# Shaping a minibinder for holo-[acyl-carrier-protein] synthase

The target is holo-[acyl-carrier-protein] synthase from the Terrabacteria group.

Target sequence: MNIQKKAETIAALQGREIPVIIGIGTDIVDNKRLYNILERVGERFLSRVYTPREIELCTNSKGLKAQSLAARFAGKEAVAKALGTGIGPVGWKEIEIVADASGAPTVKLTGKALEQARRQGICQTKISLSHTEEYSVAFVLLTG

Starting minibinder sequence: MTREERIEKLFRESLEFVREVRRAFGNRFSDEEAFDFFLSEYPDTPEVREVFFRAAEYLRENQ

A model of the two together, with the target as the first chain:
Amino acid sequence: MNIQKKAETIAALQGREIPVIIGIGTDIVDNKRLYNILERVGERFLSRVYTPREIELCTNSKGLKAQSLAARFAGKEAVAKALGTGIGPVGWKEIEIVADASGAPTVKLTGKALEQARRQGICQTKISLSHTEEYSVAFVLLTG
Amino acid sequence: MTREERIEKLFRESLEFVREVRRAFGNRFSDEEAFDFFLSEYPDTPEVREVFFRAAEYLRENQ
């Protein structure tokens, strides 16, 4: 007998809700294009797009970890797409991508992004980040 | 270089940057935001303020 299937059946009989997918988002970022902009203006772009916490997480003794910044850029875009708004109605810094104790990326929503998520009944945000030398990609799942 | 020539040169450089941002990120940033990224690196002088006015004029004409 499959223990997982039995647990699902028991939860259904007890009236427990199975998570519902409310939104999906993905984004791909060309790393070189982001790096070129960072080189030209850096500080203004960083403070416009990233929280202080994210900048701290993406900085080490040798400087900015540009791939980590690119992955988070893709992550913010993917979350905004999954919310159905895109960036604009929700701000870049209202979508904060940090790490849990295991180092896995997690999403914190504030401001208009949080309001939008609450209106849609979103309870959890799942995110996966990956990259190559040339591209960074994010996949986001919003569940309620 | 004259004051007018310096202003025109800086405005053209800011426009070139706006185009670079558009190529890199499409519509994820407005042209107004791109002007702000670039021009905020310059000191607040009467010449730079004039460039800001030209950027505003450009934005109105090219929406």

All structures and binding effects here are computed estimates, untested by experiment.

## The loop and its flanking helices

Q: In round 1, do Phe11→Tyr, Arg28→Ser and Ser40→Ala leave the binder's predicted affinity intact?

A: Predicted affinity actually increases. In the binder's loop, Arg28 forms salt bridges with target Asp27 and Glu77, but also sits near the target's positive Lys81. Ser28 instead hydrogen-bonds to Glu77 and rests against target Trp92, so relief from charge repulsion may help.

On binder helix 2, Ala40 only grazes target Arg44, which the serine leaned on. Position 11, in helix 1, has no stable target contact either way. No single change can take the credit, and all three enter the working design.

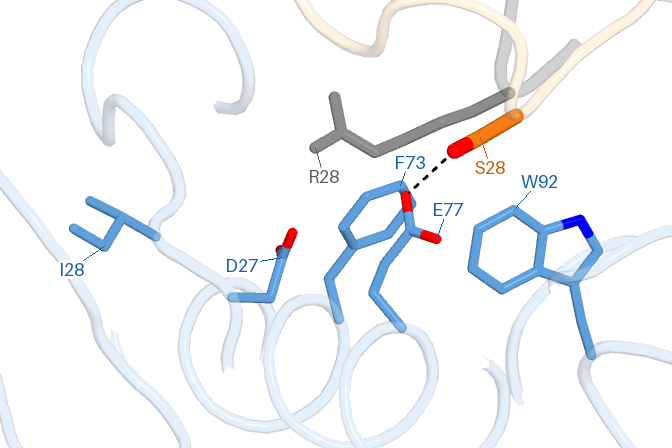
Arg28→Ser near target Asp27, Glu77 and Trp92, with the old side chain gray, the new one orange and target residues blue. Only one of the repeated predictions is pictured each time, with dashes for its possible hydrogen bonds; only those that persist from model to model count as bonds in the text.

Q: Any predicted binding penalty from Phe25→Leu in round 2?

A: Yes, a penalty. Phe25, in binder helix 1, nestles among target Leu34, Ile37, Phe45 and Phe73. With leucine, the binder has no reliably modelled placement. Leucine is also hydrophobic, so the patch may prefer the shape of a broad, flat ring. Phe25 stays.

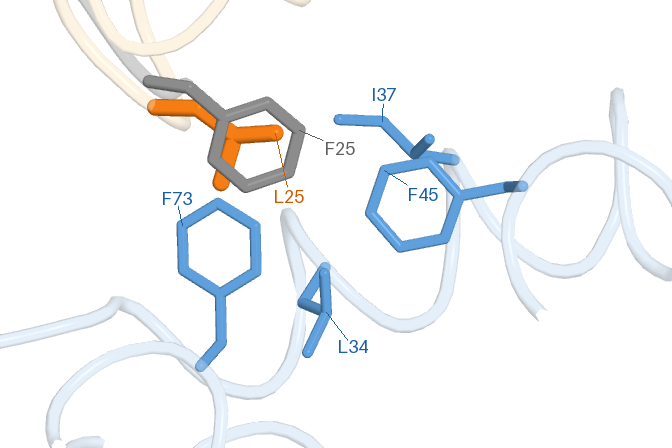
Phe25→Leu with target Leu34, Ile37, Phe45 and Phe73.

Q: Is modelled binding worse or better with Ala34→Leu in round 3?

A: Much better. Neither side chain at this helix 2 position holds a contact with the target, but the interface shifts elsewhere. Binder Glu33 now lies against target Arg48, and binder Ala40 against target Val41. Binder Glu41 moves its packing from target Val41 to Arg40, while binder Phe17 loses target Ile37.

The larger leucine may fill space within the binder and adjust how its helices meet the target, though that is an inference. Leu34 joins the working design.

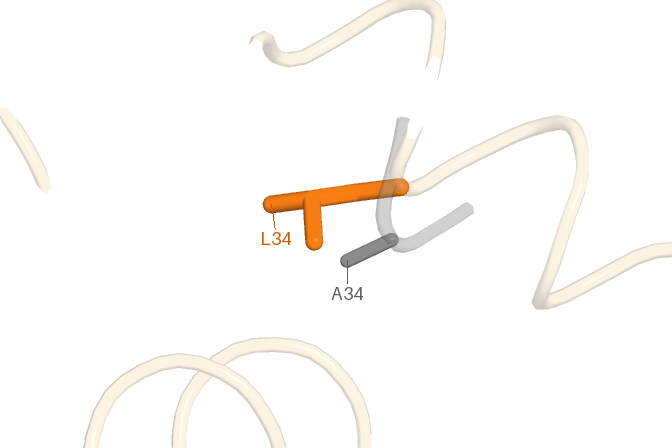
Ala34→Leu, with no target residue close enough to be drawn.

## Aromatic residues in helix 1 and the loop

Q: In round 4, is Phe17→Thr predicted to make the binder stickier?

A: No, far less sticky. From binder helix 1, Phe17 covers target Arg40 and Val41, and the threonine variant cannot be placed with confidence. A phenyl ring suits both valine and the hydrocarbon stretch of arginine. Threonine is probably too short to replace it, and is also less comfortable in a helix. The change is dropped.

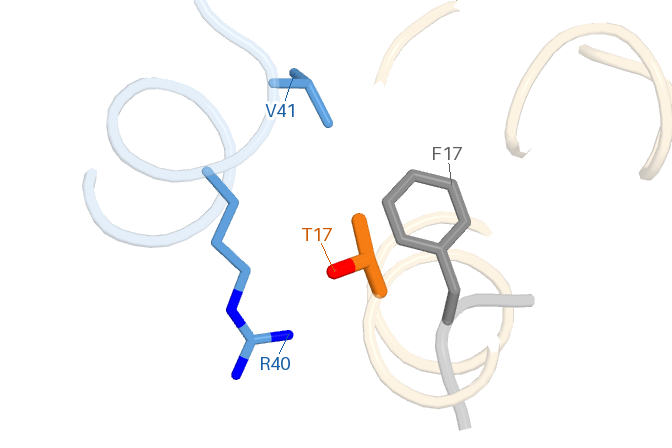
Phe17→Thr beside target Arg40 and Val41.

Q: Would round 5's Arg23→Glu, Phe25→Lys and Glu41→Tyr be expected to make binding worse or better?

A: Far worse. In the working design, Arg23 lies against target Arg33 with a backbone hydrogen bond, Phe25 occupies the hydrophobic patch, and Glu41 forms a salt bridge with target Arg40. The variant yields no trustworthy complex. Putting lysine's charge into a nonpolar patch is a likely cost, but its share cannot be separated from the others. None is kept.

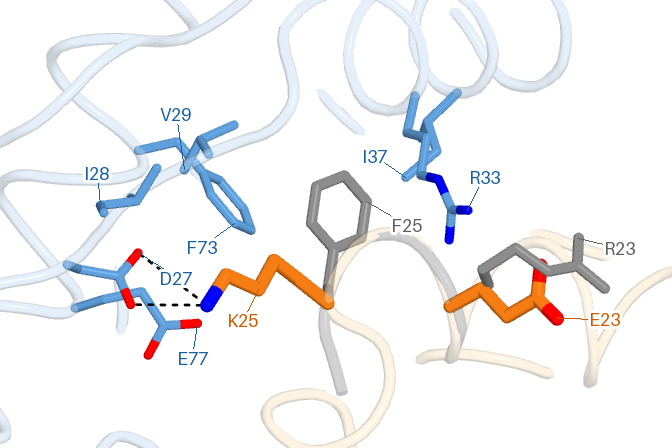
Phe25→Lys and Arg23→Glu, with target residues including Arg33, Ile37, Phe73 and Glu77.

Q: Is round 6's variant, with Phe29→Trp, Ala40→Pro and Glu41→Gln, predicted to bind worse?

A: Yes, much worse. Phe29, in the binder's loop, fits against target Phe45, Val49, Phe73 and Trp92. Binder Ala40 meets target Val41, and binder Glu41 pairs with target Arg40.

The new contacts are uncertain, and each change has a plausible cost: tryptophan may crowd the site, proline can distort a helix, and glutamine lacks the charge for a salt bridge. The working design stands.

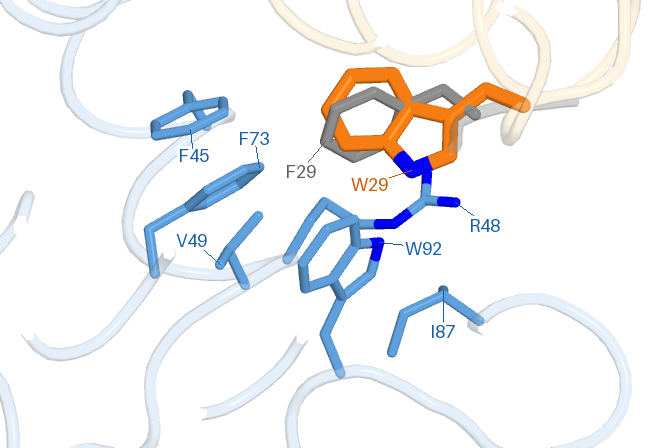
Phe29→Trp amid target residues including Phe45, Val49, Phe73 and Trp92.

## Around the target's arginines

Q: Do Glu33→Asp and Ala56→Leu leave computed affinity intact in round 7?

A: Computed affinity actually rises. On binder helix 2, Asp33 keeps the packing and salt bridge that glutamate made with target Arg48, while binder Asp36 loses its own bridge to that arginine. Position 56, in helix 3, has no lasting target contact before or after. The contacts do not explain the gain, and either change could be responsible. Both are carried forward.

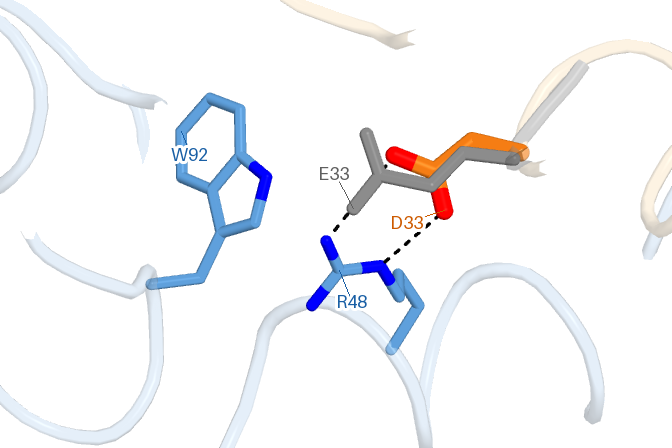
Glu33→Asp with target Arg48 and Trp92.

Q: Any modelled binding penalty from Glu20→Asp and Leu39→Met in round 8?

A: Yes, there is a penalty. Glu20, on binder helix 1, both pairs with target Arg40 and rests on target Ile37. The shorter aspartate keeps the salt bridge but loses the packing. Binder position 39 only brushes target Arg44 with either side chain. Glutamate's extra carbon may therefore be useful, although the methionine could also matter. Neither change is adopted.

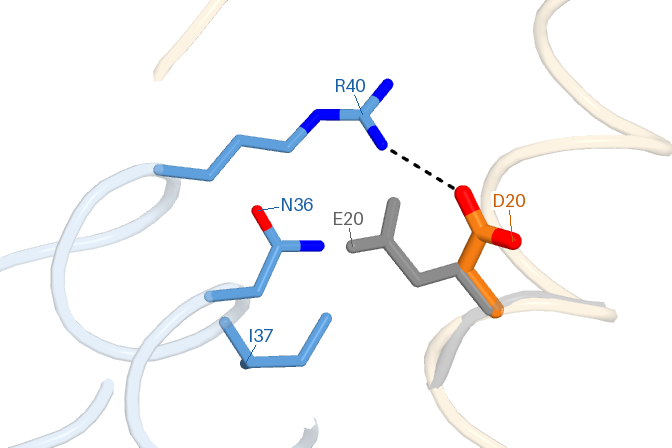
Glu20→Asp near target Asn36, Ile37 and Arg40.

## The loop beside target Trp92

Q: In round 9, do Ser28→Lys, Phe29→Trp and Phe37→Ala make the modelled binder stickier?

A: No, much less sticky. Binder Ser28 and Phe29 normally meet target Trp92, while Phe37 on helix 2 spans target Val41, Arg44, Phe45 and Arg48. No dependable bound arrangement emerges for the variant. Alanine removes a broad packing surface, tryptophan enlarges a fitted ring, and lysine returns positive charge to position 28. Any of these could contribute, and all are discarded.

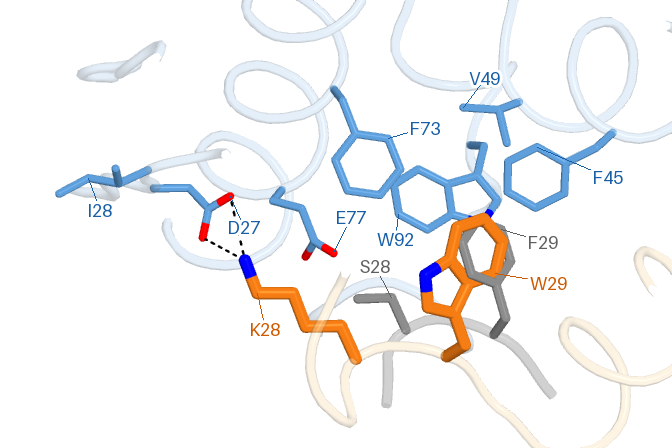
Phe29→Trp and Ser28→Lys, with target residues including Phe45, Phe73, Glu77 and Trp92.

Q: Is predicted binding worse or better with Glu16→Lys, Phe29→Ile and Leu39→Phe in round 10?

A: Far worse. Binder Glu16, in helix 1, forms a salt bridge with target Arg40, which lysine would probably repel. Isoleucine removes the loop ring that meets target Phe45, Phe73 and Trp92, whereas binder Leu39 has only a glancing contact to lose. The variant's placement is too uncertain to say more, and the working design is unchanged.

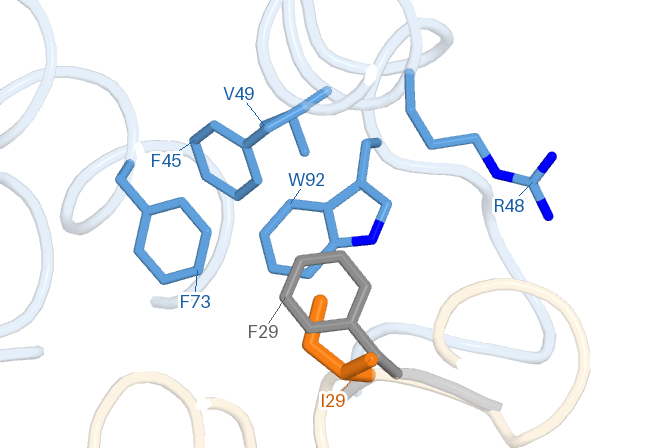
Phe29→Ile with target Phe45, Arg48, Val49, Phe73 and Trp92.

Q: Would Ser28→Ala and Asp36→Ala, in round 11, make computed binding worse or better?

A: Much worse. Binder Ala28 still touches target Trp92, but lacks the hydroxyl that bonded to target Glu77. On helix 2, Ala36 trades aspartate's salt bridge and backbone hydrogen bond with target Arg44 for packing against target Arg48.

Elsewhere, binder Glu20 loses target Ile37 and binder Phe25 loses target Phe45. This suggests that the polar contacts help hold the hydrophobic ones in position. Ser28 and Asp36 remain.

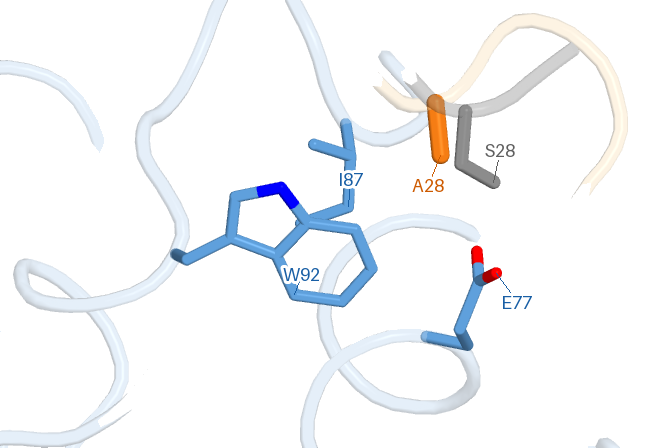
Ser28→Ala beside target Glu77, Ile87 and Trp92.

## The helix faces along target Val41 and Phe45

Q: Is round 12's Ala40→Met variant expected to bind worse?

A: Yes, far worse. Binder Ala40 sits against target Val41, and methionine keeps that contact while also reaching target Glu43 and Arg44. The added contacts do not account for the loss. A long, flexible side chain may be costly to accommodate where the helices approach closely. Ala40 stays.

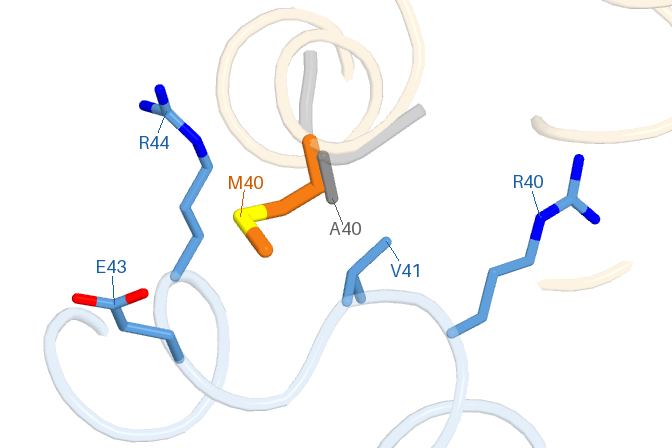
Ala40→Met with target Arg40, Val41, Glu43 and Arg44.

Q: In round 13, do Glu16→Gly, Phe17→Gln and Phe25→Ile leave predicted affinity intact?

A: No, it drops sharply. On binder helix 1, Gly16 loses the salt bridge to target Arg40. Gln17 only skims that arginine and no longer covers target Val41. Ile25 retains target Phe45 and Phe73 but lets go of Leu34 and Ile37.

Binder Ala24 picks up target Ile37, and binder Ser28 picks up target Ile87, apparently too little to compensate. The changes are set aside.

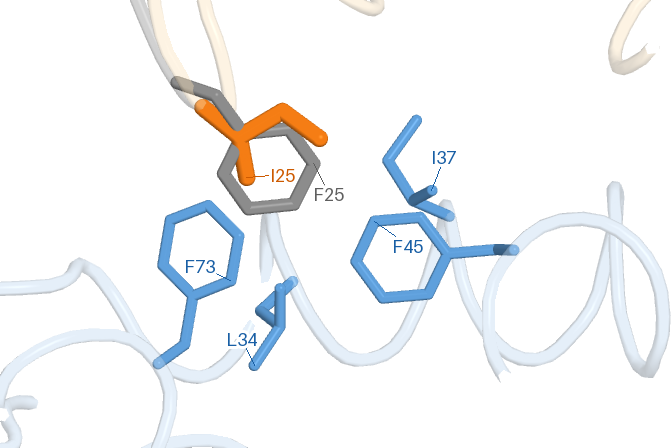
Phe25→Ile among target Leu34, Ile37, Phe45 and Phe73.

Q: Any computed binding penalty from Ala40→Glu in round 14?

A: Yes, a large one. Binder Glu40 keeps alanine's contact with target Val41 and adds a salt bridge to target Arg44, which looks attractive and does not explain the result. Since methionine also fares badly here, side-chain size is a more plausible shared cause than charge. The working design keeps alanine.

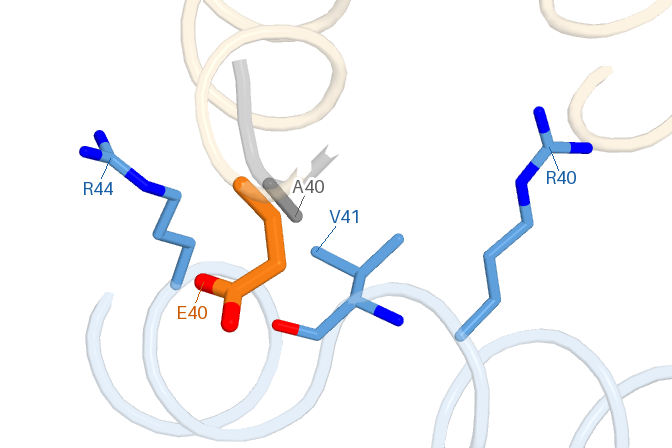
Ala40→Glu near target Arg40, Val41 and Arg44.

Q: Is binding predicted to be worse or better with Phe17→Pro and Phe37→Gly in round 15?

A: Much worse. These binder rings approach target Val41 from different helices, and between them also cover target Arg40, Arg44, Phe45 and Arg48. Without them, the modelled complex is unreliable. Proline and glycine both tend to destabilize helices, so the fold may suffer along with the interface. Both phenylalanines are retained.

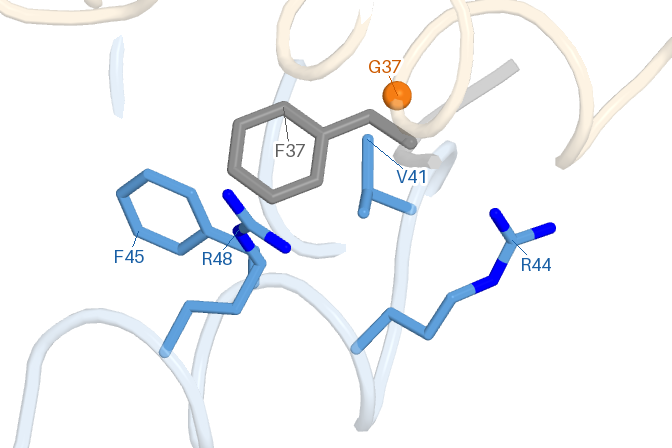
Phe37→Gly with target Val41, Arg44, Phe45 and Arg48.

## The hydrophobic patch and target Arg44

Q: Are round 16's Phe25→Leu, Ser28→Pro and Asp36→Ala expected to make the binder stickier?

A: No, far less sticky. Binder Leu25 reaches the same target residues as phenylalanine, though perhaps less snugly. Pro28 lies against target Ile87 and Trp92 without the hydrogen bond to Glu77, and Ala36 again exchanges polar bonds with target Arg44 for contact with Arg48.

Binder Ala24 and Leu39 gain packing against target Ile37 and Arg44, respectively, while binder Phe29 and Asp33 lose theirs against target Val49 and Arg48. The missing polar bonds echo round 11 and may be part of the cause. Nothing is carried forward.

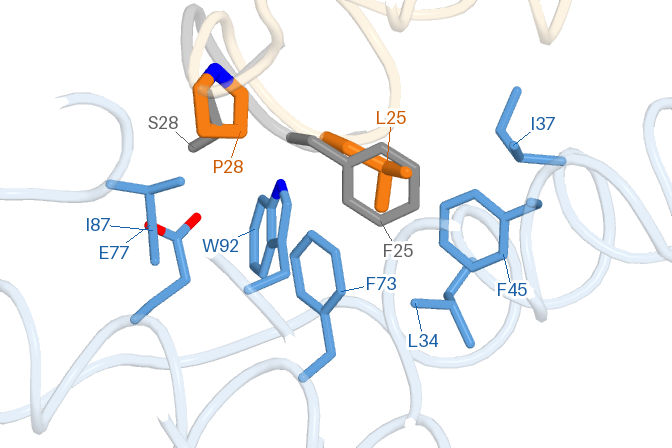
Phe25→Leu and Ser28→Pro, with target residues including Phe45, Phe73, Glu77, Ile87 and Trp92.

Q: In round 17, would Glu16→Gly, Phe25→Tyr and Asp36→Asn make modelled binding worse or better?

A: Far worse. Binder Tyr25 hydrogen-bonds to the backbone of target Arg33 and Leu34 and still meets Ile37 and Phe73, but stops packing against Leu34 and Phe45. Gly16 gives up the salt bridge to target Arg40, Asn36 holds target Arg44 by hydrogen bonding alone, and binder Glu20 slips off target Ile37. The new hydrogen bonds seem not to repay the lost packing and charge pairing, and the changes are dropped.

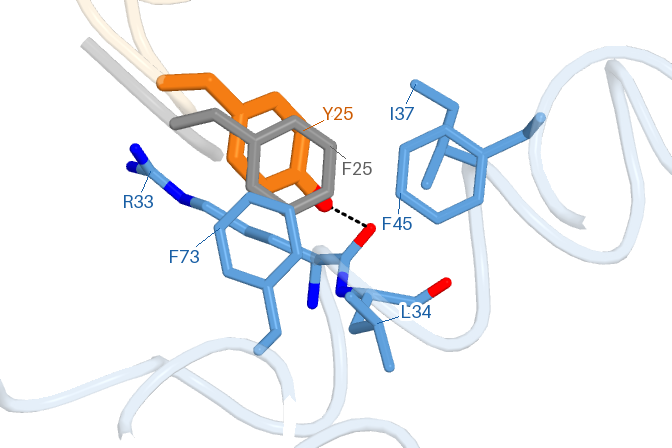
Phe25→Tyr with target Arg33, Leu34, Ile37, Phe45 and Phe73.

Q: Is the Asp36→Glu variant of round 18 predicted to bind worse?

A: No, about equally. Binder Glu36 preserves the salt bridge with target Arg44 while losing the backbone hydrogen bond. This suggests that negative charge matters more here than exact side-chain length. With no clear gain, the working design keeps Asp36.

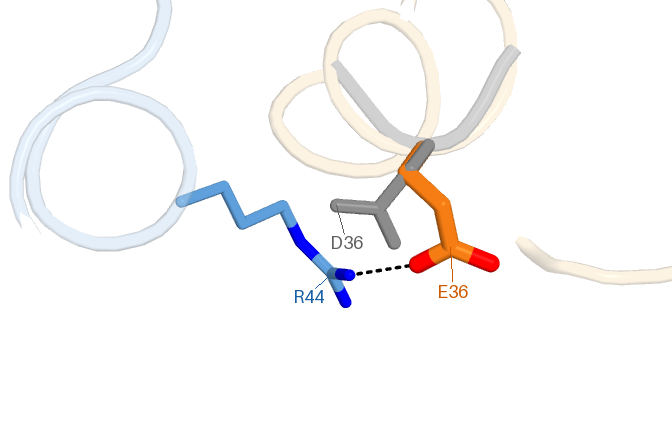
Asp36→Glu beside target Arg44.

## The whole interface

The best design is the working design from round 7, carrying Phe11→Tyr, Arg28→Ser, Glu33→Asp, Ala34→Leu, Ser40→Ala and Ala56→Leu. It is predicted to bind far better than the start, and its interface is modelled with confidence.

Final sequence: MTREERIEKLYRESLEFVREVRRAFGNSFSDEDLFDFFLAEYPDTPEVREVFFRALEYLRENQ

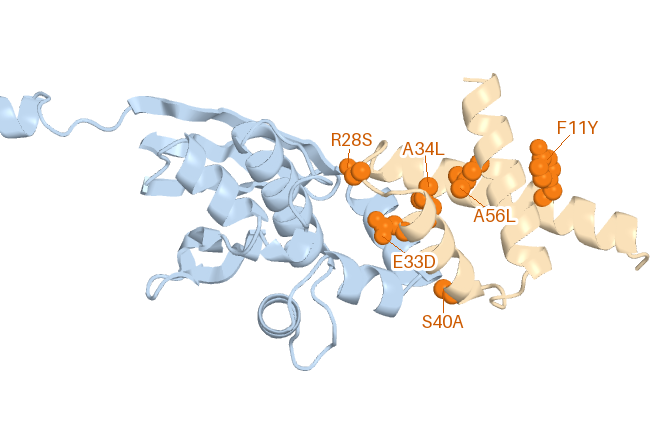
The final complex, with the target pale blue, the binder pale orange and side chains that differ from the start as orange spheres.

The predictions favor an interface built on binder phenylalanines. Phe25 and Phe29 share the hydrophobic patch around target Phe45 and Phe73, while Phe17 and Phe37 cover target Val41 and nearby arginines. Single changes support the rings at 17 and 25, whereas the evidence for 29 and 37 comes from combined changes.

Around that core, the favored design sets acidic side chains against the target's arginines: Glu16, Glu20 and Glu41 for Arg40, aspartate or glutamate at 36 for Arg44, and Asp33 for Arg48. It has a small hydrogen-bonding serine at 28 for target Glu77 and a compact alanine at 40. Leucine at 34 brings a large predicted gain without a steady target contact of its own.

The predictions argue against shrinking the rings, enlarging them or making them polar, stripping away the acidic residues, and placing proline or glycine in the contact helices. They also disfavor long side chains at binder position 40, even ones that add packing or a salt bridge.